Designing a nanobody against an S24 family peptidase

A glutamate on a strand of the S24 family peptidase from Faecalicoccus pleomorphus stands out at this site, offering a charged hydrogen-bond acceptor beside a patch of hydrophobic side chains. The binder that faces it is a nanobody (VHH). All structures and binding effects described here come from computation, and none has been measured.

Target sequence: MKRIRTPELNIKLGEKPTDYFMLPKALCDENKTYFAFTASGDGMALENIRSGDIVIFEETDKIENGDIGCFRFKDNQMACKKYFYDEENKLHILEFCDLKQKPIIVKEKEKFQVLGKLAFVFNRKN

Starting nanobody: DVQLQESGGGLVQAGGSLRLSCAASGSFSDVSRAGWWRQAPGKEREFVARITAFGNIKLADSVKGRFTISIDSAENTLALQMNRLKPEDTAVYYCFARYYDDYWGQGTQVTVSS

Here is the predicted structure of the unmutated complex.
């Protein structure tokens, strides 16, 4: 009898999860945990992430320049964007990937937290 | 400043159960992760269990299948259910919460007699 894995993705701390995305075990690192969002809007279209796509993040507090991550900042705002750190001006820069929207800027003195790093994207056809 | 207060520790025989609770002055719905660490005499503090903002749970290998971590959002408490306790589980247990900064409780003693 073959073992079938059903990776779980939970959505909020303290709430019982109501929505799960089934991630094939072959894609998972068993030493990691993951979370997912359904993308809204086309702000990351240049990274082939469009509205309705399932975006899966590895839970980590480590991020490097050029990575796509998920962040919490200021007054519990959240964004999933491309990350750069501006050393000269001490700024966290969260870039849209659409050639249209200005980046979200978070000053180093403001509250900022890395929640995860992009692991997988599951695109909808079209 | 967030304050964390553990309760539910005590003396229990091996094979028994205890439920630890941690109350917080801040909301657990606002943490990125919360959990439990423990320290036995003469040892470094070691990881026991944590739950993240997305509900993902990790447990130390030594407690898997015996301990369960949960948050009660209505009561705003973090819980650790400890079953099939062993003498090796004897330690001071600390509540931990990471908002943007890290906060620790003062600890509660758990003693498991053989």
């Amino acid at each position: 009898m073959k073992r079938i894995r059903t990776p779980e993705l939970n959505i909020k701390l303290g709430e019982k999860p109501t929505d799960y995305f089934m991630l094939p075990k072959a894609l998972c690192d068993e030493n990691k945990t993951y979370f997912a969002f359904t993308a809204s809007g086309d702000g990351m279209a240049l990274e082939n992430i469009r509205s309705g796509d399932i975006v899966i993040f590895e839970e980590t507090d480590k991020i490097e320049n050029g990575d796509i991550g998920c962040f919490r900042f200021k007054d519990n705002q959240m964004a999933c964007k491309k990350y750069f750190y501006d050393e000269e001006n001490k700024l966290h820069i969260l870039e849209f990937c659409d050639l249209k929207q200005k980046p979200i800027i978070v000053k180093e003195k403001e509250k900022f937290q890395v929640l995860g790093k992009l692991a997988f994207v599951f695109n909808r056809k079209n | 400043d967030v304050q964390l207060q553990e309760s539910g520790g005590g003396l229990v025989q091996a094979g028994g159960s205890l439920r630890l609770s941690c109350a917080a002055s801040g909301s657990f719905s606002d943490v990125s992760r919360a959990g439990w660490w423990r320290q036995a005499p003469g040892k470094e503090r070691e990881f026991v269990a944590r739950i993240t903002a997305f509900g993902n749970i990790k447990l130390a290998d030594s407690v898997k299948g015996r301990f369960t971590i949960s948050i009660d959002s209505a009561e705003n408490t973090l819980a650790l259910q400890m079953n099939r306790l062993k003498p090796e589980d004897t330690a001071v247990y600390y509540c931990f919460a990471r908002y943007y900064d890290d906060y620790w409780g003062q600890g509660t003693q758990v003693t498991v007699s053989s």

Residues are numbered sequentially along each chain, not by an antibody scheme. At the start, the nanobody's CDR2 covers that glutamate, E59, and the patch around target F35. CDR1 and CDR3 meet target R72 and Q113, and CDR3 also reaches D61. Every substitution is made in the nanobody and judged against the current lead, the best design so far.

1. Problem: What does T52S do in CDR2?

Solution: The design scores about level with the starting nanobody, which remains the lead. Serine keeps threonine's hydrogen bond to target E59 but loses the packing against it, suggesting that the hydroxyl matters more than the methyl group.

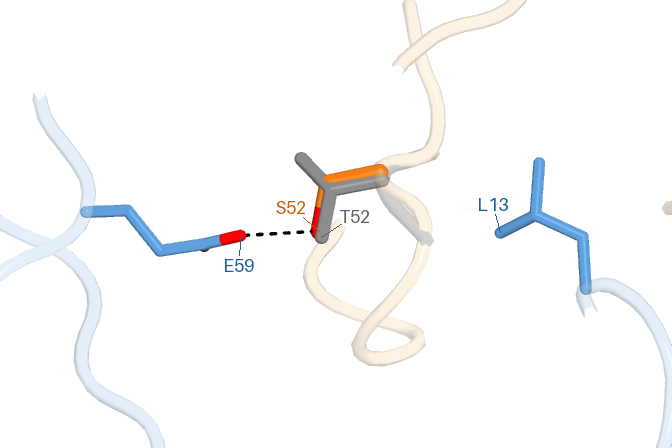
T52S near target L13 and E59, with the old side chain gray, the new one orange and target residues blue. Only one of the repeated predictions is pictured each time, with dashes for its possible hydrogen bonds; the text goes by what most predictions agree on, which may be fewer bonds.

2. Problem: How does D30N in CDR1 fare?

Solution: It is predicted to impair binding and is dropped. Asparagine keeps the backbone hydrogen bond to target R72 and adds a hydrogen bond to N76. Elsewhere, nanobody R50 loses its bond to target T33, and nanobody Y99 its backbone bond to R72. Those losses may outweigh the gain.

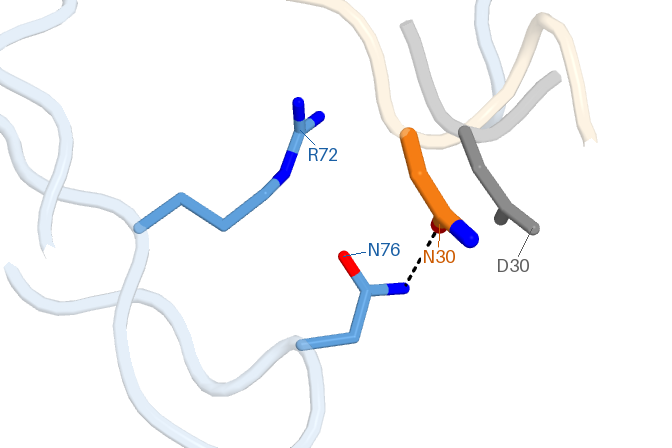
D30N beside target R72 and N76.

3. Problem: What follows from G55N in CDR2?

Solution: The substitution is predicted to be tolerated, with no clear gain, so the lead stands. Glycine has no stable contact, whereas asparagine hydrogen-bonds to the backbone of target E15. An added hydrogen bond need not pay, perhaps because both partners give up water to form it.

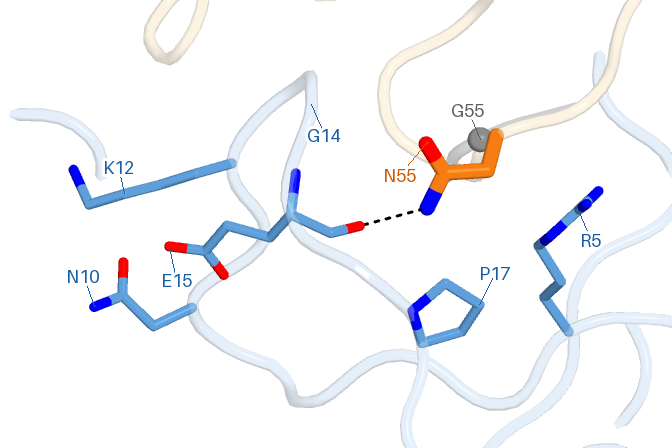
G55N with target residues including K12, E15 and P17.

4. Problem: What is the effect of S32R in CDR1?

Solution: The design ranks far worse and is discarded. Serine hydrogen-bonds to target Q113, but with arginine the nanobody cannot be placed reliably. A long, positive side chain may find too little room this close to target R72.

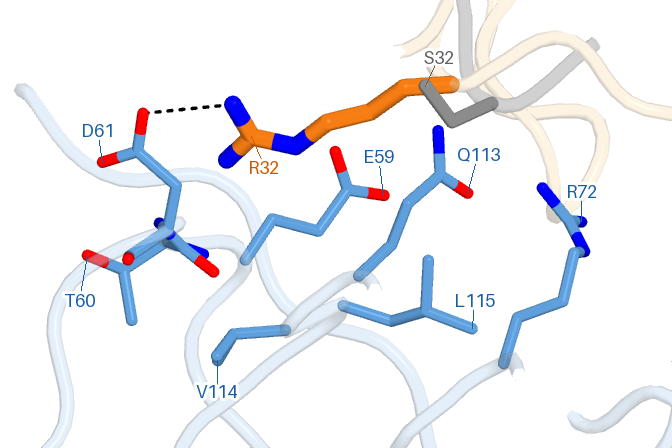
S32R with target residues including R72, Q113 and L115.

5. Problem: How does Y100I in CDR3 compare with the lead?

Solution: The modelled interaction gets weaker, so tyrosine stays. Its ring lies against target R72, K111, F112 and Q113, while isoleucine reaches only K111. Nearby hydrogen bonds also rearrange. The broad ring probably covers this surface better than a compact, branched side chain.

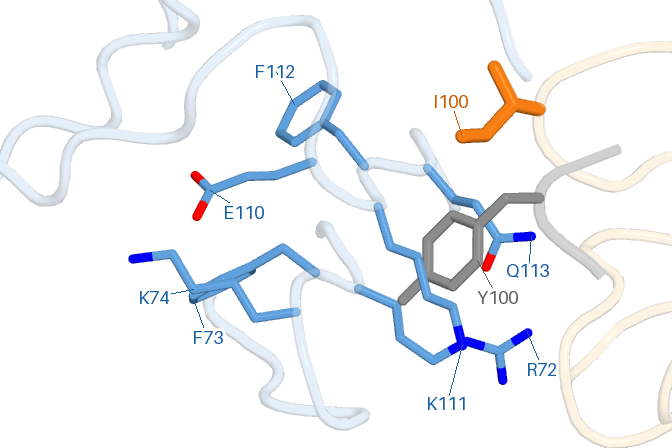
Y100I near target R72, K111, F112 and Q113.

6. Problem: What happens with F54G in CDR2?

Solution: This is predicted to be severely damaging and is not kept. Phenylalanine nestles among target F35, F37, E59, M78 and L115, and the glycine variant has no dependable binding position. The ring appears to anchor the loop in this largely hydrophobic patch.

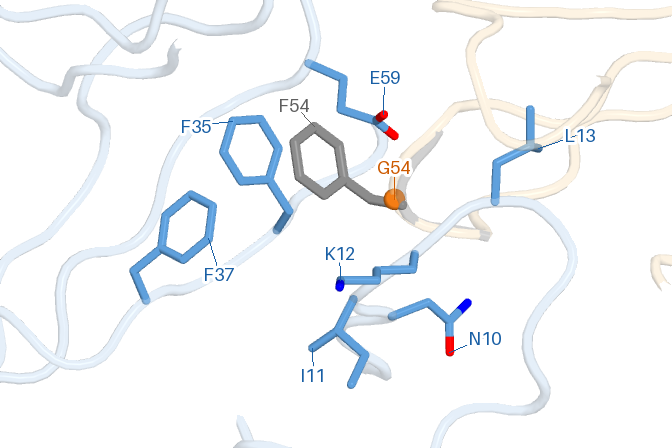
F54G laid onto the earlier design's pose, near target F35, F37 and E59.

7. Problem: Where does K58L in CDR2 leave the design?

Solution: It is predicted to improve binding and becomes the current lead. Lysine only grazes target N31, whereas leucine rests against it, plausibly offering a better fit with no charge to accommodate. Nanobody S29 also meets target K12, but that contact appears in designs that gain nothing.

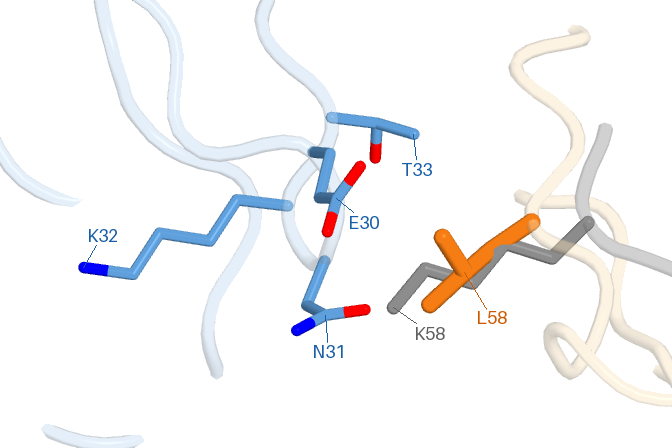
K58L beside target E30, N31, K32 and T33.

8. Problem: What does A53Y in CDR2 bring about?

Solution: The design scores above the lead and replaces it, carrying L58 along. Alanine scarcely reaches target K12 and L13. With tyrosine, the position contacts M78 and makes a backbone hydrogen bond to K16. Nanobody S29 and I71 lose their contacts with target K12 and L13, but the ring's added surface seems to compensate.

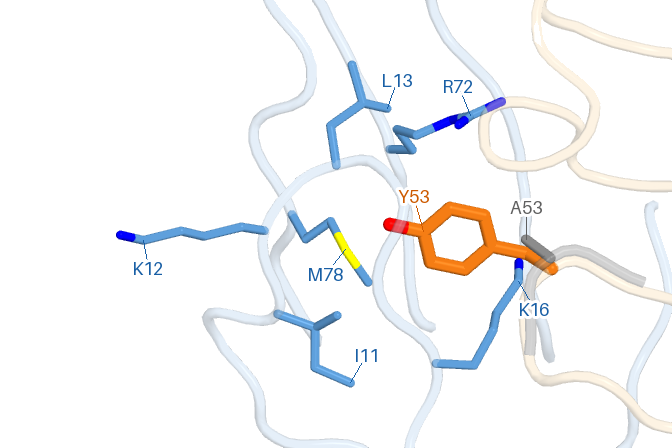
A53Y with target residues including K16, R72 and M78.

9. Problem: How does R98K in CDR3 rank?

Solution: It ranks better, and K98 joins L58 and Y53 in the current lead. Lysine keeps arginine's salt bridge to target D61 and also fits closely against that residue.

The wider interface shifts too. Nanobody D30 gains a salt bridge to target R72 and a backbone bond to Q113, and nanobody R33 meets target T60. Nanobody S32 loses its hydrogen bond to Q113, while Y99 and Y100 let go of R72. The benefit may therefore extend beyond the lysine itself.

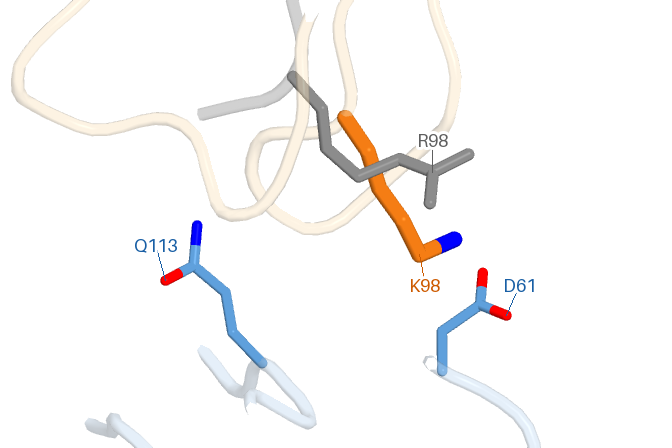
R98K near target D61 and Q113.

10. Problem: What is the result of F54S in CDR2?

Solution: The modelled interaction gets much weaker, and phenylalanine is retained. In the current lead its ring touches target P7, F35, M78 and L115. Serine keeps only P7 and adds a hydrogen bond to E59. As with glycine, the likely cost is an unfilled hydrophobic patch, even though nanobody Y53 now reaches F35.

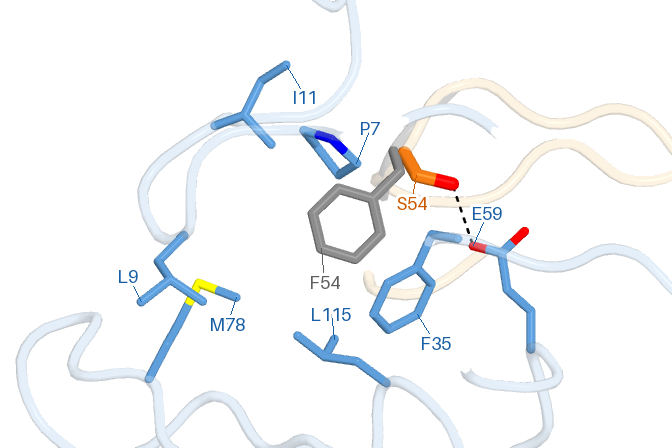
F54S with target residues including P7, F35, E59, M78 and L115.

11. Problem: What does D30N do in the current lead?

Solution: This time the design ranks about the same, and the lead is unchanged. Asparagine gives up the salt bridge to target R72 but keeps the backbone bonds to R72 and Q113, so the charge appears dispensable here. Comparison with design 2 shows that a substitution's effect can depend on the surrounding sequence.

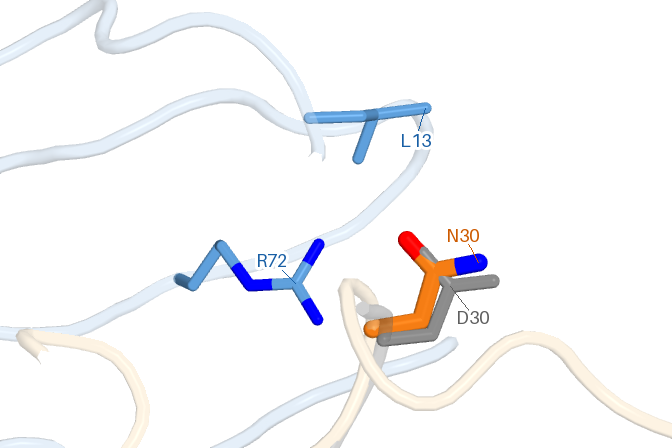
D30N near target L13 and R72.

12. Problem: How does Y53A in CDR2 perform?

Solution: The reversion scores below the lead and is set aside. Tyrosine now lies against target R72 and L115, whereas alanine merely brushes L13 and R72. This supports the inference from design 8 that a large side chain is useful here.

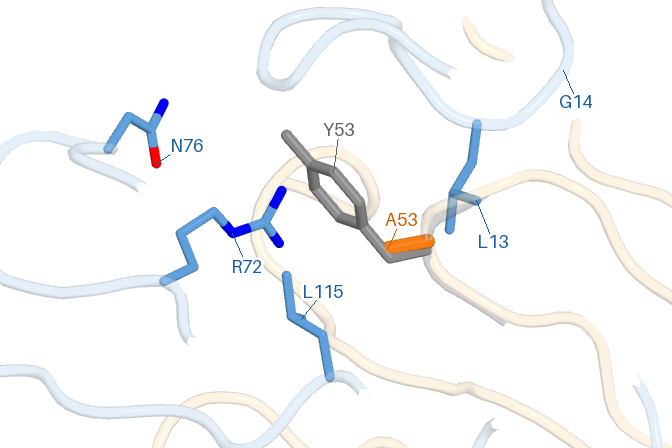
Y53A with target residues including L13, R72 and L115.

13. Problem: What comes of S32V in CDR1?

Solution: It is predicted to impair binding, so serine stays. Valine keeps the contact with target Q113 and adds L115, but nanobody D30 loses its salt bridge to R72 and its backbone bond to Q113, and nanobody R33 leaves target T60. Together with the arginine result, this suggests that extra bulk displaces the loop.

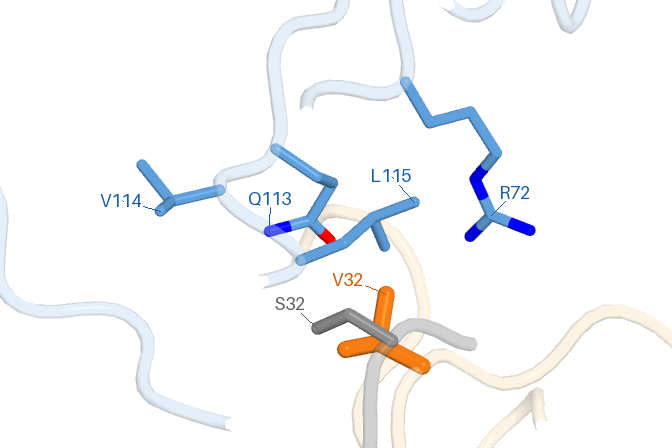
S32V beside target R72, Q113, V114 and L115.

14. Problem: What does Y99G change in CDR3?

Solution: The design ranks worse and is not carried forward. Tyrosine's backbone hydrogen-bonds to target Q113, while glycine hardly meets that residue. Because the bond belongs to the backbone, the side chain may help indirectly by steadying a loop that glycine leaves too flexible.

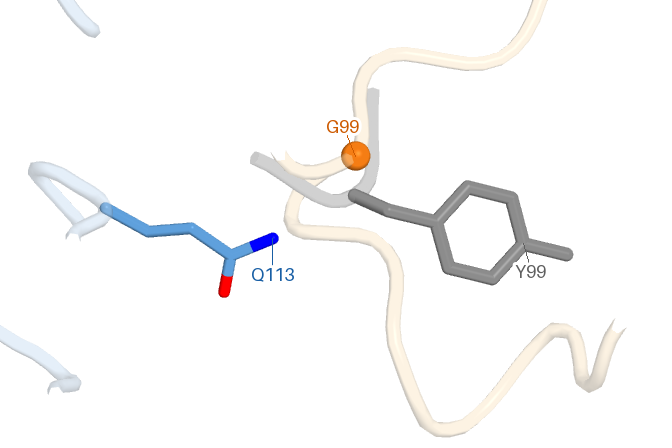
Y99G beside target Q113.

15. Problem: What is the outcome of Y53S in CDR2?

Solution: The modelled interaction gets weaker, and tyrosine remains. Serine only skims target R72 and L115, which the ring covers. Like alanine, it seems too short, and its hydroxyl does not make up for the missing ring.

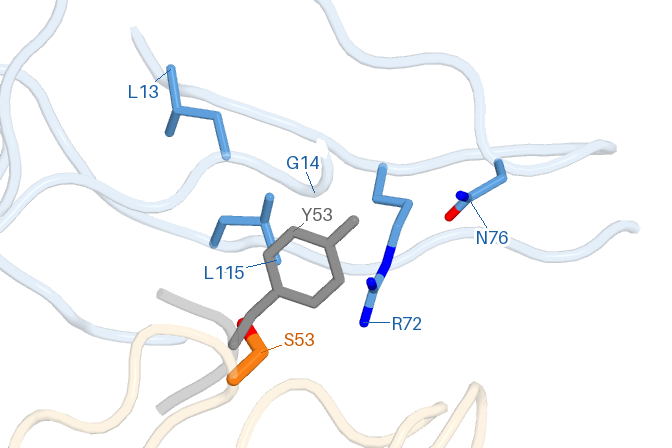
Y53S with target residues including R72, N76 and L115.

16. Problem: How does T52H in CDR2 turn out?

Solution: It scores far below the lead and is rejected. Histidine keeps threonine's contacts with target E59, touches F35 and L115, and hydrogen-bonds to the L115 backbone. Nanobody R50 even gains a salt bridge to E59. These contacts do not explain the drop, although the tolerance of serine hints that a small residue fits best.

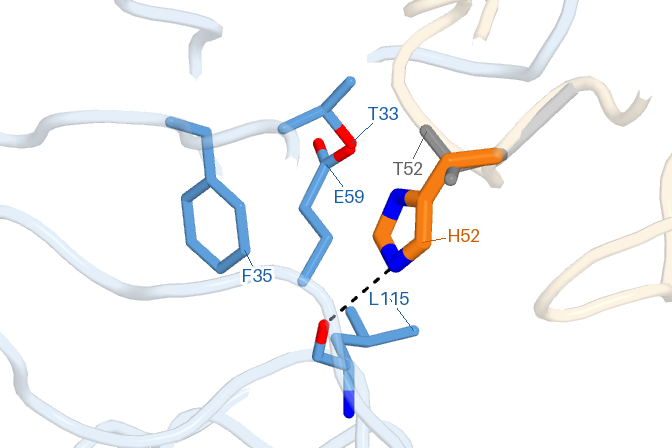
T52H among target T33, F35, E59 and L115.

17. Problem: What effect does S29D have in CDR1?

Solution: Predicted binding is essentially unchanged, and the lead stays. Serine makes glancing contact with target L13 and R72, and aspartate does the same with L13 and G14. The position appears to be peripheral.

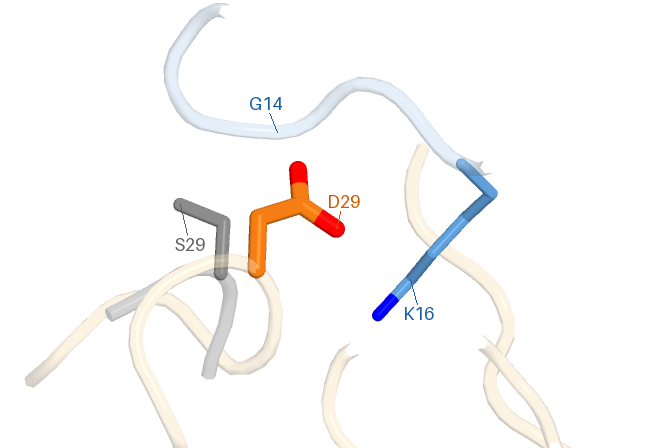
S29D near target G14 and K16.

18. Problem: How does L58V in CDR2 compare?

Solution: The design ranks much worse, so leucine is kept. Valine loses the contact with target N31 and only brushes T33. Nanobody R33 also parts from target T60 and D61, and nanobody R50 loses its hydrogen bond to T33. Hydrophobicity alone seems insufficient, and a shorter side chain branched near the backbone may unsettle its neighbours.

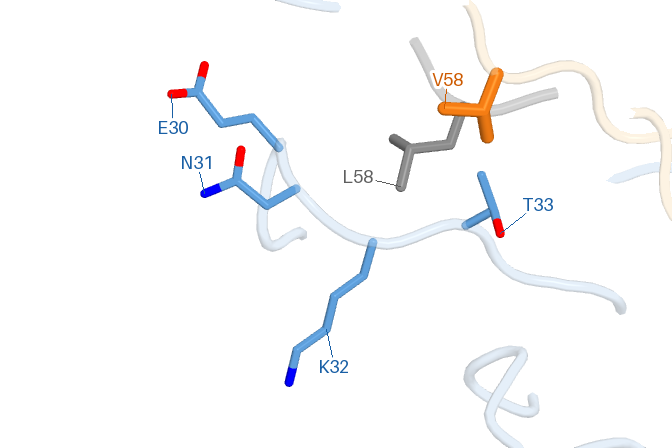
L58V beside target E30, N31, K32 and T33.

19. Problem: What happens with R50S in CDR2?

Solution: It is predicted to be highly damaging and is dropped. Arginine lies along target T33 and hydrogen-bonds to it, while serine makes no lasting contact. It probably cannot span the gap.

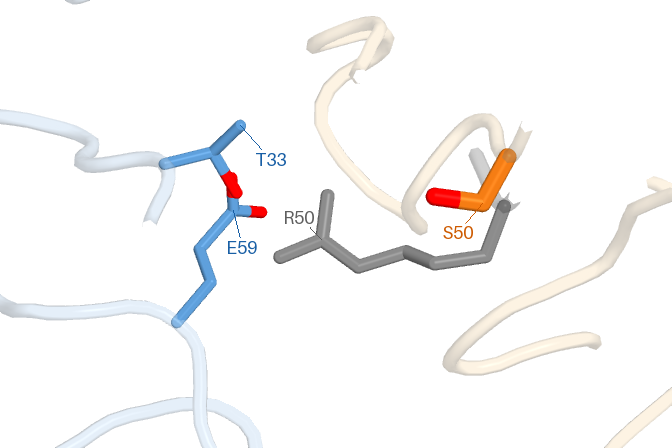
R50S near target T33 and E59.

The best design overall is design 9, which combines K58L, A53Y and R98K. It ranks far better than the starting nanobody, and its interface is predicted with confidence.

Final nanobody: DVQLQESGGGLVQAGGSLRLSCAASGSFSDVSRAGWWRQAPGKEREFVARITYFGNILLADSVKGRFTISIDSAENTLALQMNRLKPEDTAVYYCFAKYYDDYWGQGTQVTVSS

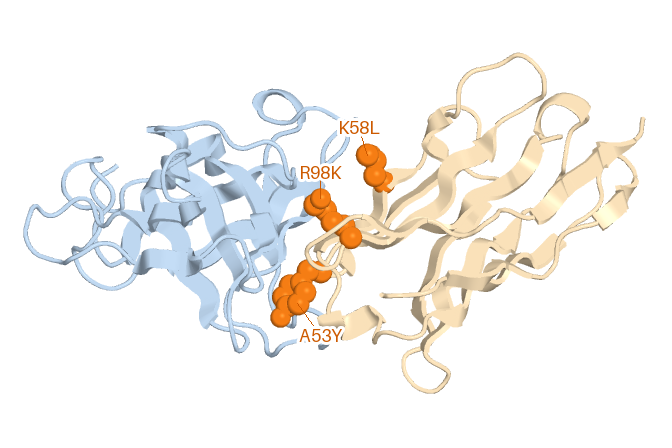
The final complex, with the target pale blue, the nanobody pale orange and side chains that differ from the start as orange spheres.

Against this target, the predictions favor an interface centred on CDR2. Nanobody F54 fills the patch formed by target P7, F35, M78 and L115, and Y53 adds a ring against R72 and L115. Target E59 suits a small hydroxyl-bearing residue at position 52, alongside the hydrogen bond from nanobody N56, a position left untested. Target T33 and N31 are best served by the long R50 and by leucine at 58.

In the other loops, the predictions favor lysine at 98 opposite target D61, serine at 32 beside Q113, and tyrosines at 99 and 100 near Q113 and K111. Nanobody positions 29 and 55 tolerate the polar substitutions tried, and position 30 does so only in the later lead. The changes to avoid are shrinking positions 50, 53, 54, 58, 99 or 100 and enlarging 32 or 52, even when the larger residue makes new contacts.